Interviewer: The target is a nucleotidyltransferase family protein from Propionibacteriaceae, possibly a single domain of it: MDATLLADIDRRAAIEATSRSSVIRAALQAYLAGAPRGVLKISADSLRRIAEIGDRYGLASLEVFGSVAAGTATPASDVDLLYELRPGRRLGWEIEDLTAELAEVFGRPVDLVARTALHPRLKDAVLNQAQAIYAT

The starting design is an antibody Fv: VH: EVQLVESGGGLVQPGGSLRLSCAASGFTLSNAFDNWVRQAPGKGLEWVANIQPRYGMIYYVDSVRGRFTISRDNAKNSLYLQMNSLRAEDTAVYYCAREESRRVRGPLIISAYWGQGTLVTVSS VL: DIQMTQSPSTLSASVGDRVTITCRASQSIKDYLAWYQQKPRKAPKLLIYKASNLQSGVPSRFSGSGSGTEFTLTISSLQPDDFATYYCQQLYDGPLTFGGGTKVEIK

How does it sit?

Designer: It surrounds the target's Trp93, reaching the loop at Arg90 to Gly92 and the acidic helix residues Glu94, Glu96 and Asp97. Antibody residues are labelled heavy or light and numbered sequentially along each chain; the rest are the target's. All structures and outcomes here are computed rather than measured, so real binding may differ.

Interviewer: What about light Gly94 to Ser with light Pro95 to Ser? The glycine's backbone hydrogen-bonds to Arg90, which the proline grazes.

Designer: Predicted binding is essentially unchanged, so neither swap stays. Light Ser94 hydrogen-bonds to Arg90 and rests against it, while heavy Tyr59 loses its hydrogen bond to the Leu91 backbone. These changes may cancel.

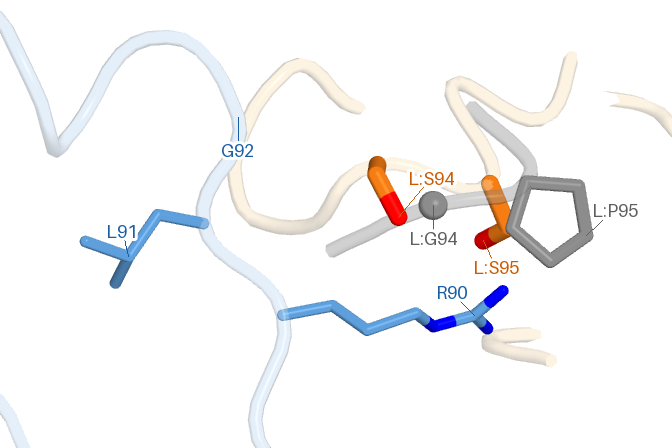
Light Gly94 to Ser and light Pro95 to Ser beside Arg90, Leu91 and Gly92, with old side chains gray, new ones orange and target residues blue. Here and below, any dashes link polar atoms that lie close in one sampled model; the description keeps to bonds found in a majority of the models.

Interviewer: And light Pro95 to Lys alone, from that same slight contact with Arg90?

Designer: The calculation favors it, making this mutant the current lead. The lysine lies against Arg90, and that packing may outweigh the nearby like charges. With backbone hydrogen bonds also lost at light Gly94 and heavy Tyr59, though, the contacts explain little.

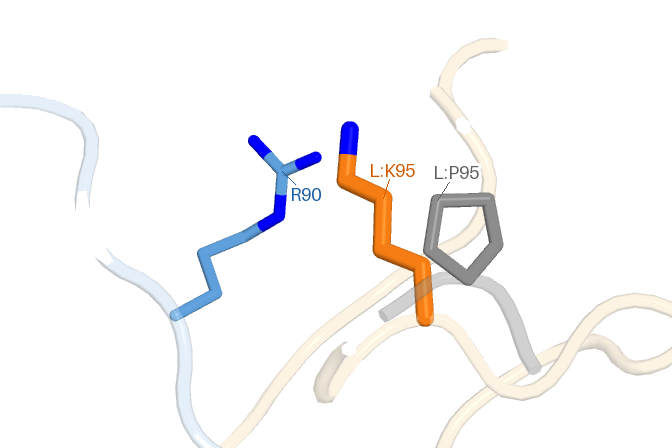
Light Pro95 to Lys beside Arg90.

Interviewer: Take heavy Phe33 to Tyr with light Gly94 to Thr. The phenylalanine lies against Gly92, Trp93, Ile95 and Glu96; the glycine now just brushes the loop.

Designer: This mutant is a poorer predicted binder. The tyrosine hydrogen-bonds to Glu96 but leaves Gly92 and Ile95, and the threonine presses on Arg90 and Leu91. Heavy Tyr55 also loses a backbone hydrogen bond to Ala114. Either added bulk could be responsible.

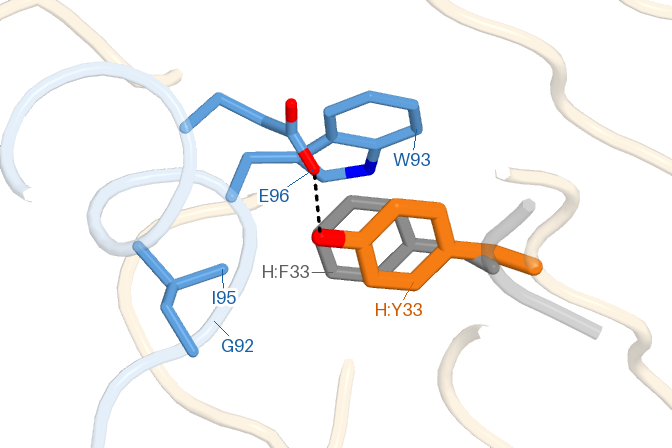
Heavy Phe33 to Tyr among Gly92, Trp93, Ile95 and Glu96.

Interviewer: Suppose heavy Phe33 goes to Ser and heavy Tyr55 to Thr. Besides its bond to Ala114, that tyrosine touches Val113.

Designer: The pair is predicted to weaken binding. The serine makes no lasting contact, and the threonine settles against Tyr83, Ile95 and Leu112. Removing two rings probably leaves less nonpolar surface buried, though their shares can't be separated.

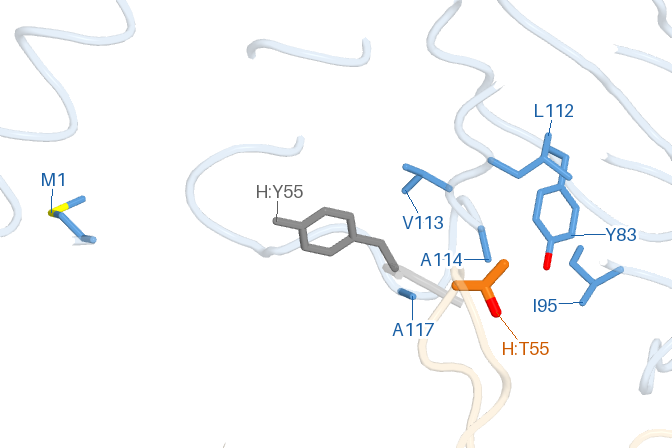
Heavy Tyr55 to Thr, with Tyr83, Ile95, Leu112, Val113 and Ala114.

Interviewer: How about heavy Ser101 to Gly with light Tyr92 to Arg? The serine touches Trp93 and hydrogen-bonds to Glu96. The tyrosine rests on Glu94, with a backbone hydrogen bond to Gly92.

Designer: Together they are predicted to boost binding, and both enter the current lead. The arginine preserves the tyrosine's contacts and adds a salt bridge to Glu94, despite Arg89 nearby. The glycine only skims Trp93. Charge pairing is a plausible reason, but neither swap appears alone.

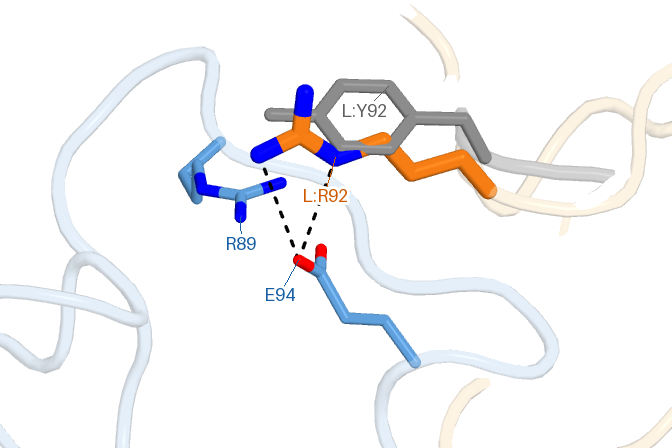
Light Tyr92 to Arg near Arg89 and Glu94.

Interviewer: What of heavy Gln52 to Asn with heavy Met57 to Leu? The glutamine hydrogen-bonds to the Leu91 backbone, and the methionine sits on Ala114.

Designer: That gives a better predicted binder, which becomes the current lead. Neither new residue touches much, but heavy Asn31 now meets Trp93 and hydrogen-bonds to Glu96. Heavy Tyr55 leaves Val113 and gains a backbone hydrogen bond with Tyr83. The shorter side chains may let the heavy loops settle closer.

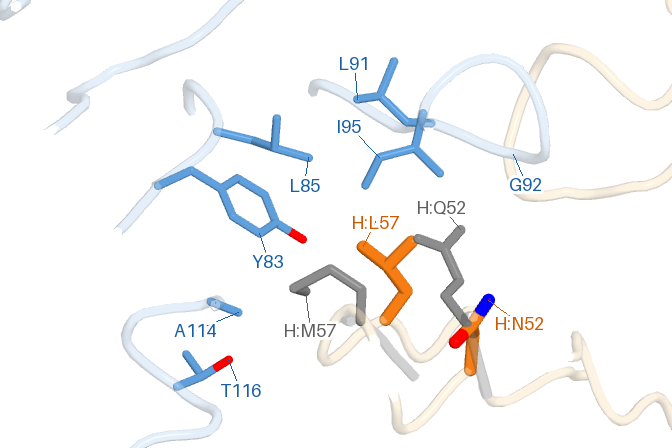
Heavy Met57 to Leu and heavy Gln52 to Asn, with Tyr83, Leu85, Leu91, Ile95 and Ala114.

Interviewer: Light Tyr32 lies across Trp93, Glu94 and Asp97, hydrogen-bonding to the last. What does light Tyr32 to Ser do?

Designer: It is predicted to diminish binding sharply. The serine has no stable contact, and light Lys30 loses its salt bridge to Glu94. A hydroxyl alone seems insufficient without the ring to supply reach and packing.

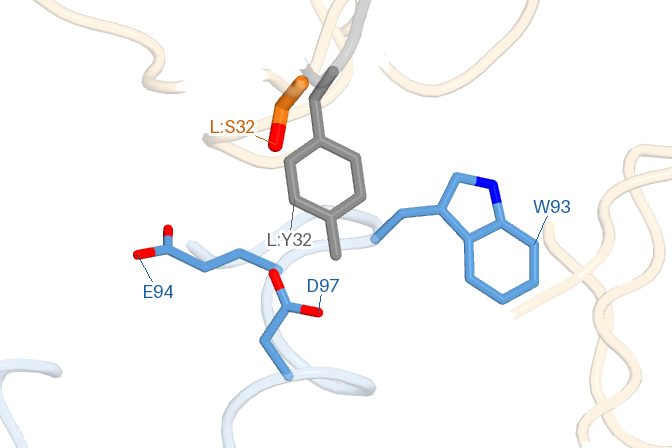
Light Tyr32 to Ser, facing Trp93, Glu94 and Asp97.

Interviewer: And heavy Gly101 to Asn, where the glycine hardly reaches Trp93?

Designer: The calculation is indifferent, so glycine stays. The asparagine does lean on Trp93, but that extra contact apparently adds little.

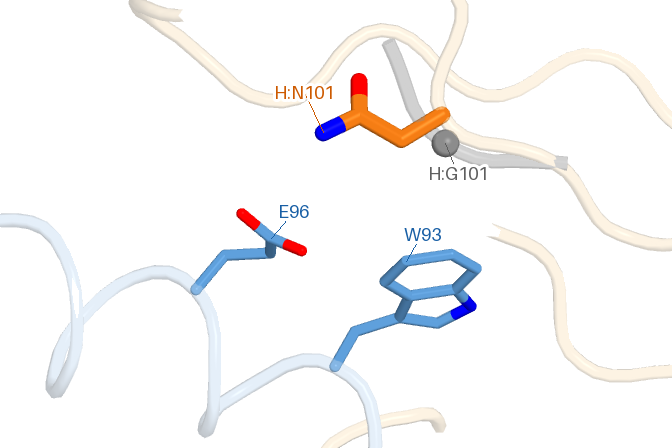
Heavy Gly101 to Asn near Trp93 and Glu96.

Interviewer: Consider heavy Tyr55 to Trp. The tyrosine now nestles against Ile95 and Leu112 and hydrogen-bonds to Glu96, alongside its backbone bond with Tyr83.

Designer: This is strongly disfavored by the calculation. Tryptophan keeps the packing and the Tyr83 bond, but touches Glu96 without hydrogen-bonding to it. Losing the hydroxyl probably matters, and the larger ring may fit awkwardly.

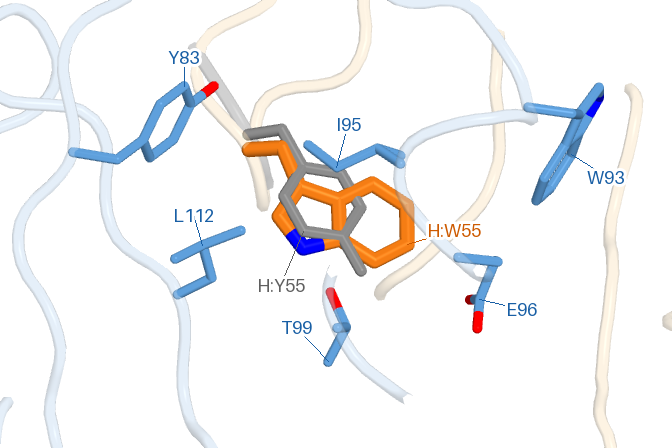
Heavy Tyr55 to Trp among Tyr83, Ile95, Glu96 and Leu112.

Interviewer: What happens with heavy Glu99 to Ala plus light Leu91 to Lys? Both touch Trp93 and hydrogen-bond to it, the leucine through its backbone.

Designer: The two are predicted to weaken binding. Both new residues still touch Trp93, and the backbone bond survives, but alanine cannot replace the glutamate's hydrogen bond. Putting lysine's charge beside a nonpolar ring could also be costly.

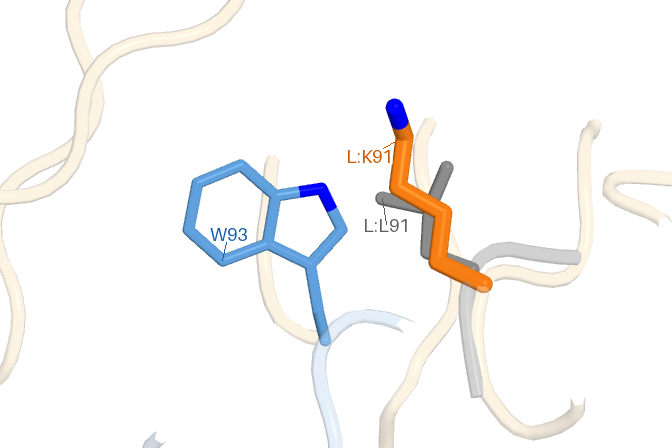
Light Leu91 to Lys beside Trp93.

Interviewer: Take light Gly94 to Asn with light Lys95 to Gln. The glycine skims Arg90 through Gly92, and the lysine lies on Arg90.

Designer: That mutant is a much poorer predicted binder, even with the like-charge pairing gone. The asparagine meets Leu91 and the glutamine stays on Arg90. However, heavy Asn31 loses Trp93 and Glu96, and heavy Glu99 loses its hydrogen bond to Trp93, suggesting that the whole Fv shifts.

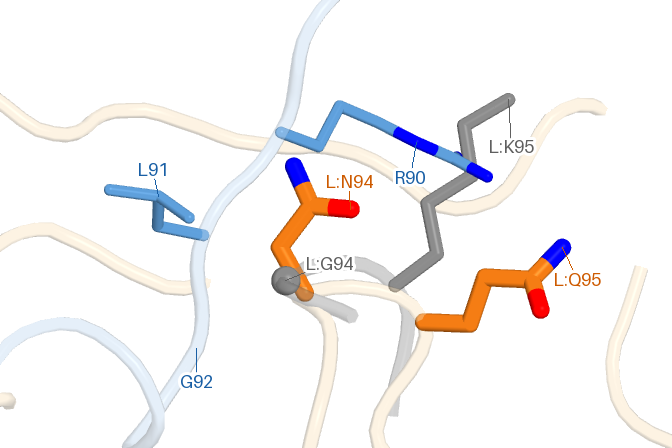
Light Gly94 to Asn and light Lys95 to Gln beside Arg90, Leu91 and Gly92.

Interviewer: How about heavy Ala32 to Lys with light Tyr32 to Asn? The alanine grazes Trp93, while the tyrosine spans Trp93, Glu94 and Asp97.

Designer: The calculation disfavors them by a wide margin. Salt bridges form from heavy Lys32 to Glu96 and light Lys50 to Asp97, but light Asn32 reaches only Trp93, and heavy Asn31 loses its contacts. Given the earlier serine result, the missing ring is the likely culprit, though the new lysine may contribute.

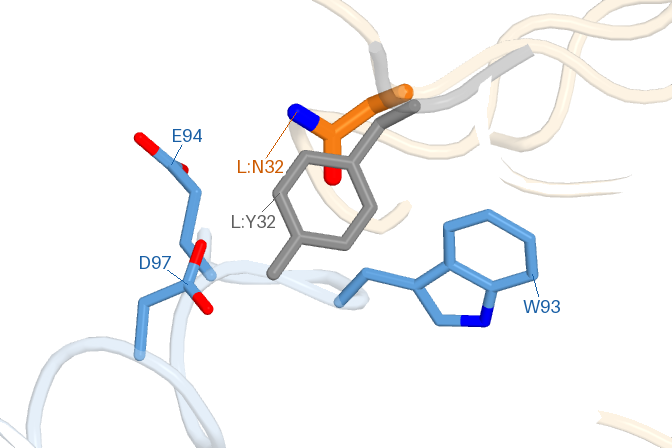
Light Tyr32 to Asn, facing Trp93, Glu94 and Asp97.

Interviewer: And heavy Arg54 to Lys with heavy Tyr55 to Asn? The arginine now just brushes Leu112; the tyrosine contacts Tyr83, Ile95, Glu96 and Leu112.

Designer: This combination is predicted to diminish binding. Both replacements make only glancing contacts, and heavy Asn31 leaves Trp93. The lost tyrosine packing and Glu96 hydrogen bond are the likelier cause, since the arginine touches so little.

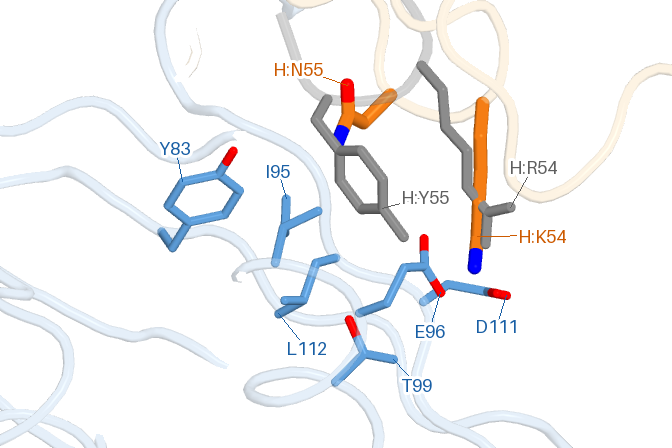
Heavy Tyr55 to Asn and heavy Arg54 to Lys, with Tyr83, Ile95, Glu96, Asp111 and Leu112.

Interviewer: What about light Gly94 to Thr by itself, where the glycine skims the loop?

Designer: It is disfavored by the calculation. Threonine rests on Arg90, and heavy Tyr59 loses its bond to the Leu91 backbone. That bond also vanishes in the neutral double-serine mutant, so the loss is an incomplete explanation. A branched side chain may simply suit this loop position poorly.

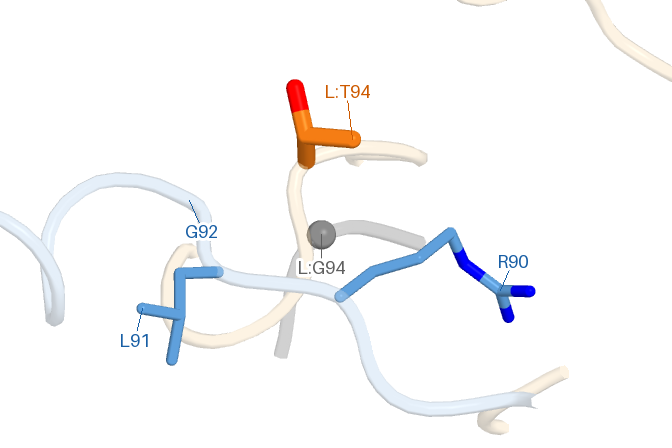
Light Gly94 to Thr beside Arg90, Leu91 and Gly92.

Interviewer: Which design comes out best overall?

Designer: The one combining heavy Gln52 to Asn, heavy Met57 to Leu, heavy Ser101 to Gly, light Tyr92 to Arg and light Pro95 to Lys. It is a far better predicted binder than the start, with a confidently modelled interface: VH: EVQLVESGGGLVQPGGSLRLSCAASGFTLSNAFDNWVRQAPGKGLEWVANINPRYGLIYYVDSVRGRFTISRDNAKNSLYLQMNSLRAEDTAVYYCAREEGRRVRGPLIISAYWGQGTLVTVSS VL: DIQMTQSPSTLSASVGDRVTITCRASQSIKDYLAWYQQKPRKAPKLLIYKASNLQSGVPSRFSGSGSGTEFTLTISSLQPDDFATYYCQQLRDGKLTFGGGTKVEIK

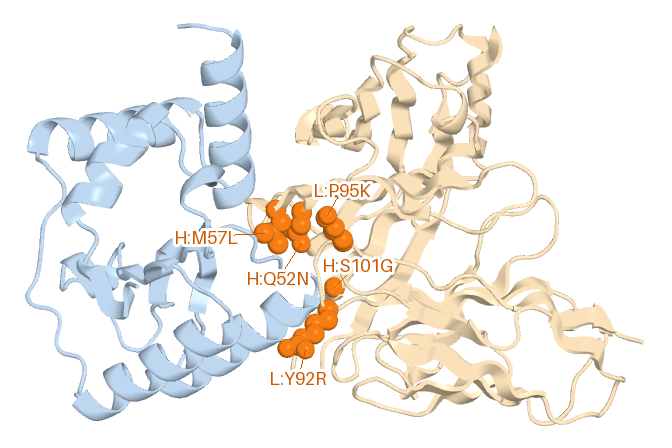
The final complex, with the target pale blue, the binder pale orange and side chains that differ from the start as orange spheres.

Interviewer: So what does this target want from a binder?

Designer: The predictions favor enclosing Trp93 with aromatic and aliphatic side chains, here heavy Phe33, Leu108 and Ile110 and light Leu91, plus a hydrogen bond from heavy Glu99. The clearest preferences are for tyrosine at light 32 and heavy 55, each combining ring packing with a hydrogen bond to an acidic residue.

Around that core, the favored design offers positive charge to Glu94 and Asp97 through light Lys30, with light Arg92 also pairing with Glu94. Light Asp93 pairs with Arg90, and lysine beats proline at light 95. The predictions argue against shrinking either of those two tyrosines, enlarging heavy 55 to tryptophan, or putting anything larger than serine at light 94.